Interviewer: What is the starting design, and how does it sit?

Designer: It is a 64-residue minibinder modelled against a DUF3861 family protein from Pseudoxanthomonas. All structures and outcomes here come from computation, not experiment.

Interviewer: The target sequence is: MFAMRPRPHRYRITVTPVEEDGHPCHHRCSIEFEHRASQDWMQLLETLQRHRQLSADERAGTLISSRLLHDIAQRHRDAGEDLFAPLQPALERFIAGLDPRR

The starting binder is: PPNPLGLRPIILITIEYEKPDGSPGYLFMFIFRDRKGRLRIAYVLANSLDDVDEALEEALERFA

Which residues meet?

Designer: The binder's first strand pairs with a target strand, with backbone hydrogen bonds from binder Ile10, Leu12, Thr14 and Glu16 to target Val18, Thr16, Thr14 and Arg12, respectively. Binder Ile15, Tyr17 and Leu27 meet a hydrophobic patch, while binder Ile41, Tyr43 and Arg62 gather around the target's helical Asp57. Each step mutates the template, meaning the best design so far.

Interviewer: If the binder carried Y17F, would binding get stronger?

Designer: No, it is predicted to weaken. Phenylalanine still rests against target Tyr11 and Met42, as tyrosine does. The lost hydroxyl may suit this spot, but the contacts don't show why.

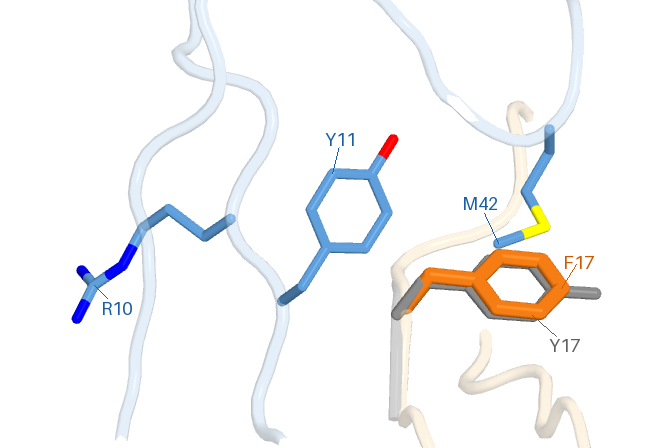
Y17F near target Tyr11 and Met42, with the old side chain gray, the new one orange and target residues blue. Only one of the repeated predictions is pictured each time, with dashes for its possible hydrogen bonds; the text goes by what most predictions agree on, which may be fewer bonds.

Interviewer: Does P9G/I15V/I41F reduce the binder's hold?

Designer: Yes, the predicted hold drops sharply, and no reliable complex emerges. In the template, Pro9 touches target Val18, Ile15 nestles against target Tyr11, Ile13 and Ile64, and Ile41 meets target Asp57 and Glu58. Shrinking the first two and enlarging the last could each spoil the fit.

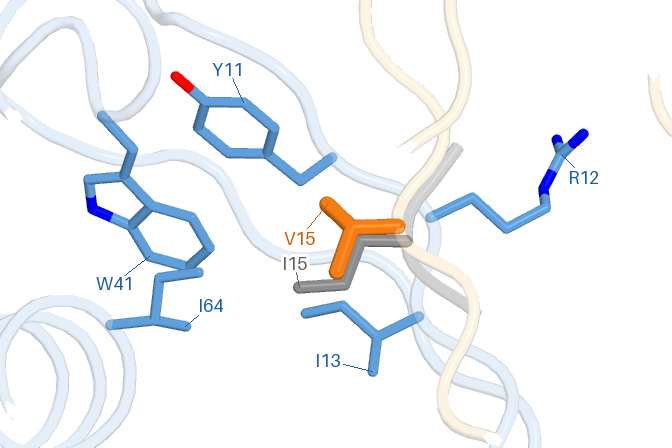
I15V beside target Tyr11, Ile13 and Ile64.

Interviewer: Tell me if R8Y compromises binding.

Designer: No, predicted binding is about the same. Binder Arg8 only grazes target Glu19, and tyrosine finds no lasting partner, so little seems at stake. The template stays.

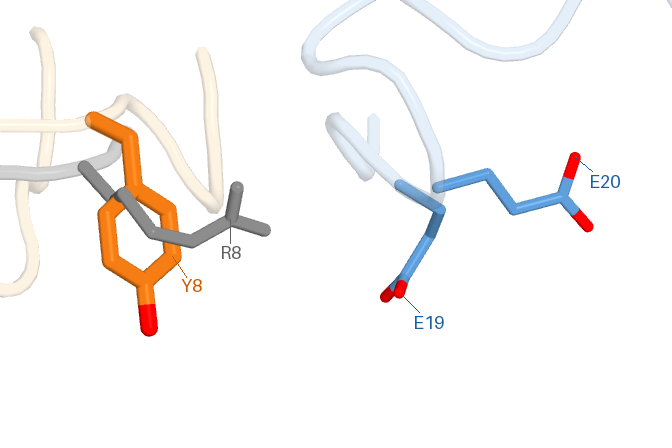
R8Y near target Glu19 and Glu20.

Interviewer: Is I10P/E16H/Y17R tolerated without loss of affinity?

Designer: No, predicted affinity falls steeply, and the placement becomes uncertain. Proline lacks the backbone hydrogen that strand pairing can need, histidine gives up Glu16's salt bridge to target Arg12, and arginine brings charge toward target Tyr11 and Met42. Any could be responsible.

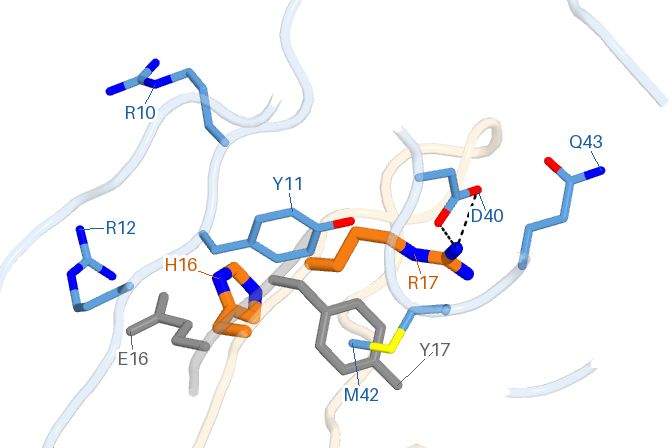
E16H/Y17R beside target Tyr11, Arg12 and Met42.

Interviewer: Would M29L/I41Y/Y43V strengthen binding?

Designer: No, modelled binding weakens. Leu29 loses methionine's faint touch on target Gly61 and Ile64. Tyr41 only brushes target Asp57 and misses Glu58. Val43 keeps the backbone hydrogen bond to Asp57 and contact with target Ala60, but no longer packs against Asp57. Binder Pro9 also leaves target Val18, so the loss may be spread out.

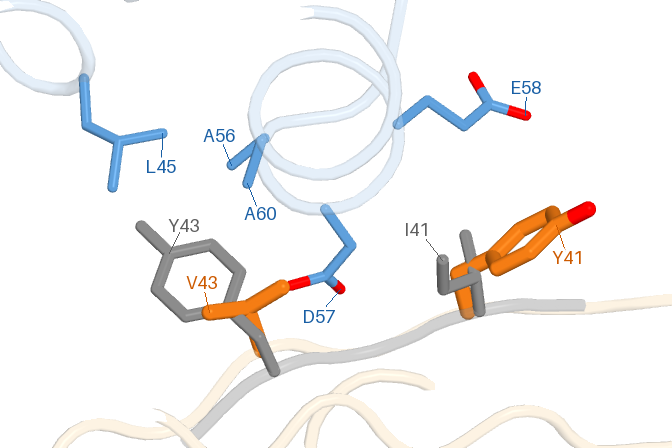
I41Y/Y43V near target Asp57, Glu58 and Ala60.

Interviewer: Does I10N/A42L/R62H loosen the hold?

Designer: Yes, greatly, in the prediction, which gives no dependable arrangement. Asparagine is a poorer strand former than Ile10, and leucine adds bulk where Ala42 skims target Asp57. Shorter, mostly neutral histidine probably cannot replace Arg62's salt bridge to that aspartate.

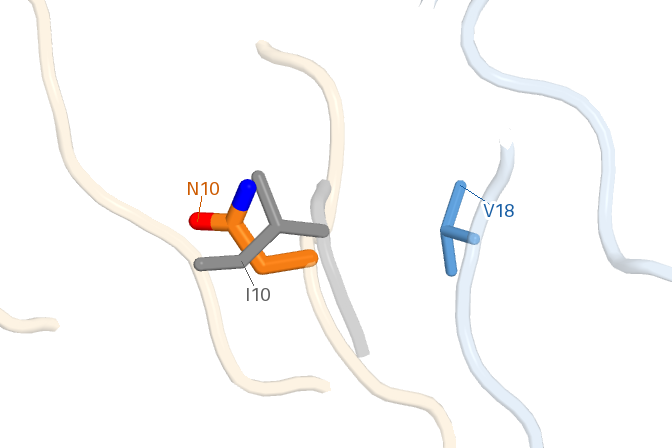
I10N beside target Val18.

Interviewer: Does I15A/E18D/R62Y compromise binding?

Designer: Yes, predicted binding suffers badly, and the binder has no clear position. Alanine removes most of Ile15's hydrophobic surface, and tyrosine cannot form a salt bridge with target Asp57. Both seem likelier causes than shortening Glu18, which hardly reaches target Arg10.

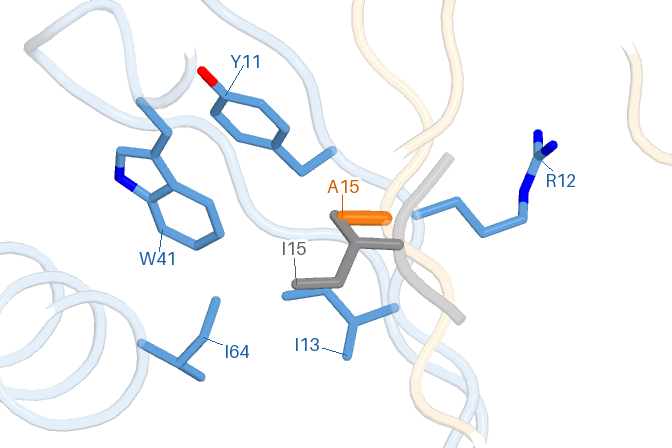
I15A beside target Tyr11, Ile13 and Ile64.

Interviewer: Is I10F/I41K/Y43F tolerated?

Designer: No, much predicted affinity is lost. Phe10 enlarges a paired strand residue, and Phe43 drops the hydroxyl from a ring lying against target Asp57 and Ala60. Lys41 might seem suited to acidic Asp57 and Glu58, but it replaces isoleucine's packing there. Without a trustworthy structure, the cause stays open.

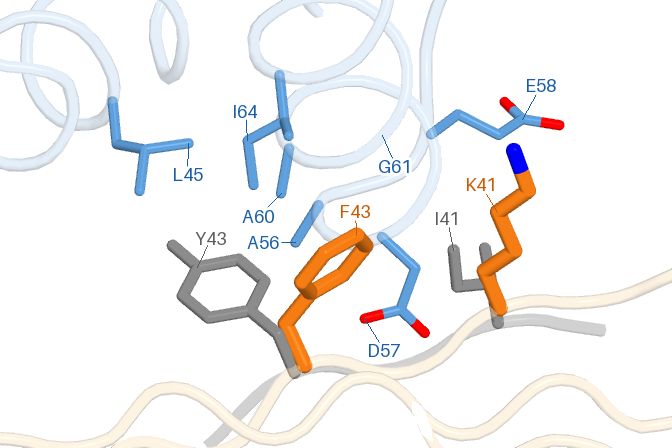
I41K/Y43F near target Asp57, Glu58 and Ala60.

Interviewer: Would Y17H make binding stronger?

Designer: No, it is expected to stay about the same, so the template stands. Histidine keeps tyrosine's contacts with target Tyr11 and Met42. Since phenylalanine does too yet fares worse, I infer that this position prefers a ring with a polar group.

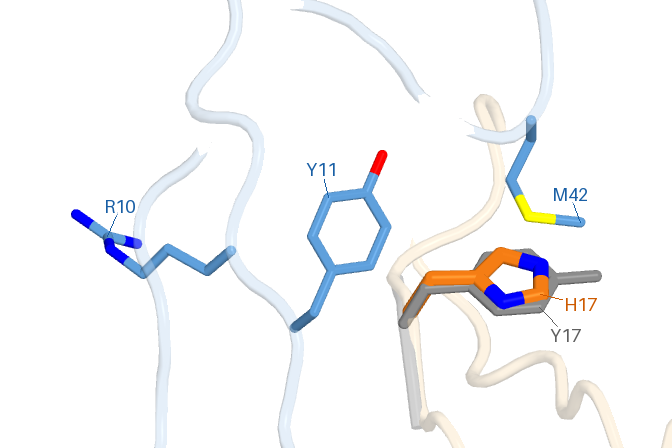
Y17H beside target Tyr11 and Met42.

Interviewer: Does I10L/I15L/E18R reduce the hold?

Designer: Yes, the computed hold is far weaker, with no convincing docking. The leucines stay hydrophobic but lose isoleucine's branching next to the backbone, which favors strands. Arg18 also puts positive charge near target Arg10. Either shape or repulsion could matter.

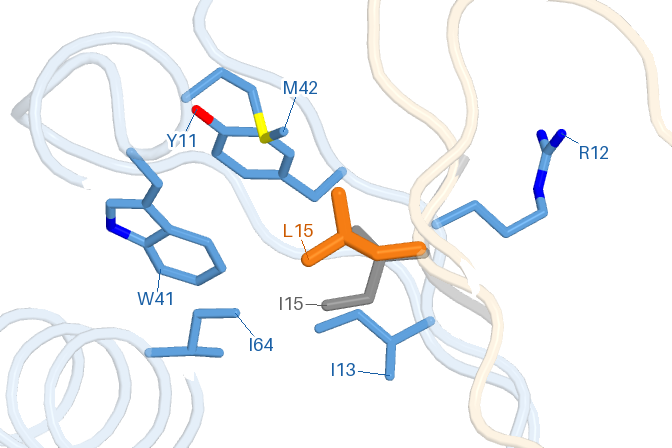
I15L near target Tyr11, Ile13 and Ile64.

Interviewer: Tell me if T14G/Y17W/Y43W compromises binding.

Designer: Yes, severely, according to the prediction, which cannot place the binder reliably. Flexible glycine may loosen the pairing with target Thr14. The tryptophans may crowd the spaces that tyrosines fill beside target Met42 and Ala60.

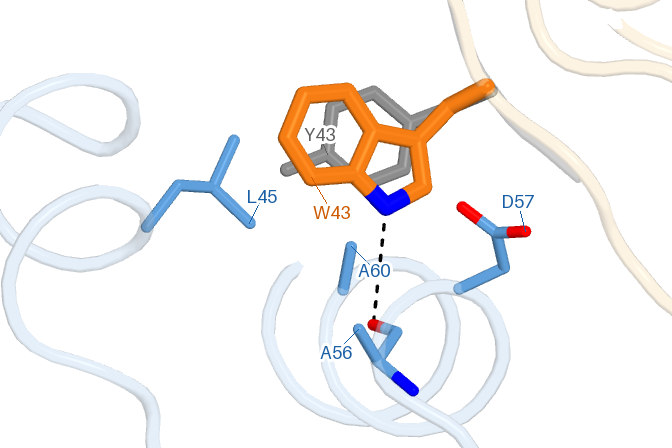
Y43W near target Asp57 and Ala60.

Interviewer: Is L12K/E16D/P20L tolerated without loss of affinity?

Designer: No, predicted affinity drops. Lys12 and Asp16 preserve the backbone bonds to target Thr16 and Arg12, and the loop's Leu20 gains only a glancing contact with target Arg7. The shorter aspartate touches Arg12 but loses the salt bridge, which may contribute.

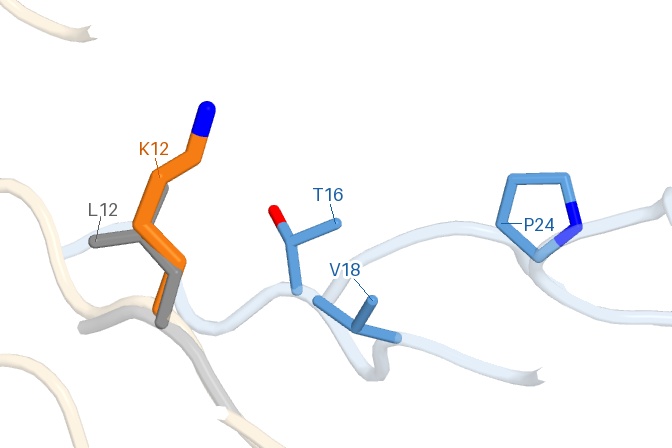
L12K near target Thr16, Val18 and Pro24.

Interviewer: Would I10V/Y17Q/Y43T improve binding?

Designer: No, predicted binding is much weaker, with no settled complex. Valine is a modest trim opposite target Val18, but the others remove the rings against target Tyr11 and Met42, and against Asp57 and Ala60. Their separate effects are unknown.

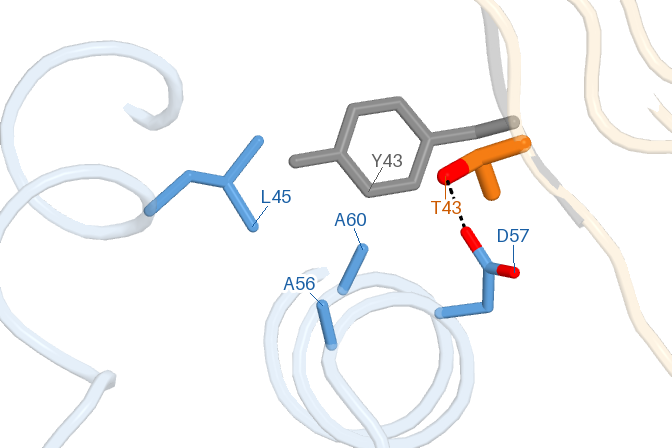
Y43T near target Asp57 and Ala60.

Interviewer: Does Y43I reduce the hold?

Designer: No, the predicted hold becomes firmer, and this is the new template. Isoleucine retains the backbone bond to target Asp57 and contact with Ala60, while giving up packing against Asp57. It may suit the binder's third strand, but the contacts don't explain the gain.

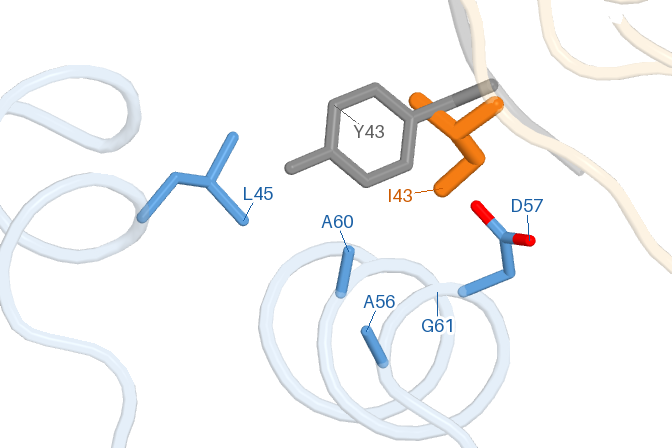
Y43I beside target Asp57 and Ala60.

Interviewer: Does L12W/E16A/E18T compromise binding?

Designer: Yes, modelled binding falls a long way, and the placement is unreliable. Tryptophan adds bulk opposite target Thr16. The other mutations remove charges that form salt bridges in this template, Glu16 with target Arg12 and Glu18 with target Arg7, plausibly a costly loss.

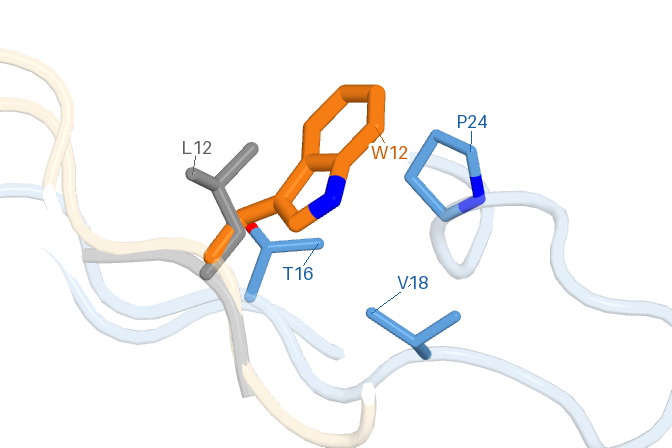
L12W near target Thr16, Val18 and Pro24.

Interviewer: Is S23T/L27M/I43Y tolerated?

Designer: Yes, predicted affinity even improves, making this the template. Like the serine before it, Thr23 has no stable target contact. Met27 keeps leucine's contact with target Met42 and also reaches Ile64, as a longer, flexible hydrophobic side chain can. Restored Tyr43 again packs against target Asp57. Met27's reach is an attractive explanation, but it is never tested alone.

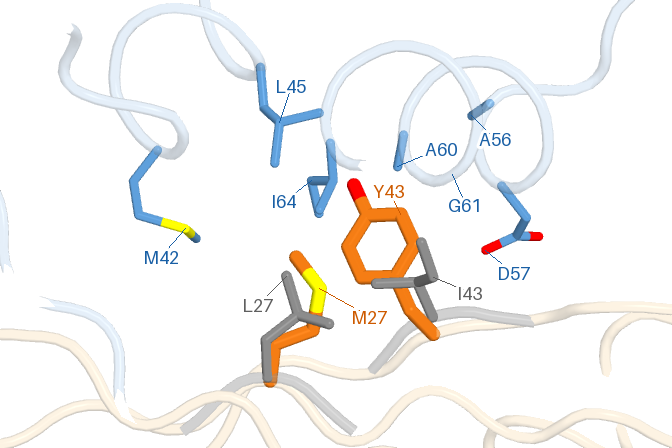
L27M/I43Y near target Met42, Asp57, Ala60 and Ile64.

Interviewer: Would I10V/Y17L/R62Y strengthen binding?

Designer: No, it is predicted to weaken greatly, leaving no credible complex. Besides trimming Ile10, it removes the polar ring against target Tyr11 and Met42 and the charge that pairs with target Asp57. Those losses may add up.

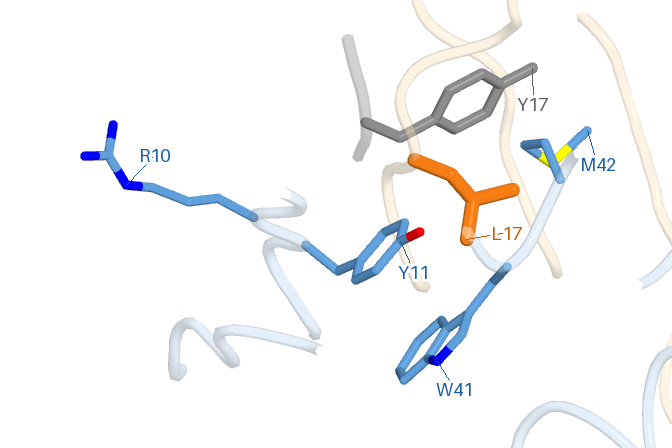
Y17L beside target Tyr11 and Met42.

Interviewer: Which design comes out best?

Designer: The one carrying S23T/L27M relative to the start: PPNPLGLRPIILITIEYEKPDGTPGYMFMFIFRDRKGRLRIAYVLANSLDDVDEALEEALERFA

Its predicted binding is far better than the starting design's, and the modelled interface is confident. Binder Leu45 also rests on target Met42, while Glu16 keeps its backbone bond to target Arg12 without the salt bridge.

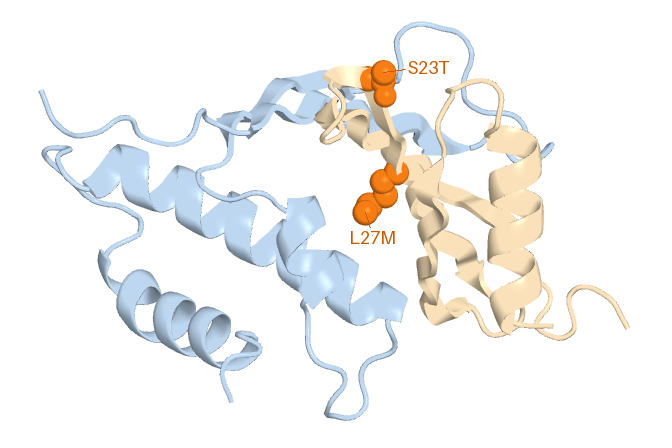
The final complex, target pale blue and binder pale orange, with side chains that differ from the start as orange spheres.

Interviewer: So what does this target want from a binder?

Designer: The predictions favor an intact strand pairing through binder positions 10, 12, 14 and 16, with hydrophobic cover for target Tyr11, Ile13, Met42 and Ile64. Ile15 and Met27, the latter accompanied by Thr23, supply much of that cover, and position 17 prefers a polar ring, tyrosine or histidine. Around target Asp57, they favor keeping Ile41, a positive Arg62, and tyrosine or isoleucine at 43.

They disfavor phenylalanine at 17, and combinations that put proline or glycine in the pairing strand, reshape Ile15, or remove charges facing target Arg12 and Asp57. Those last warnings come from grouped mutations, so they are less certain for any single residue.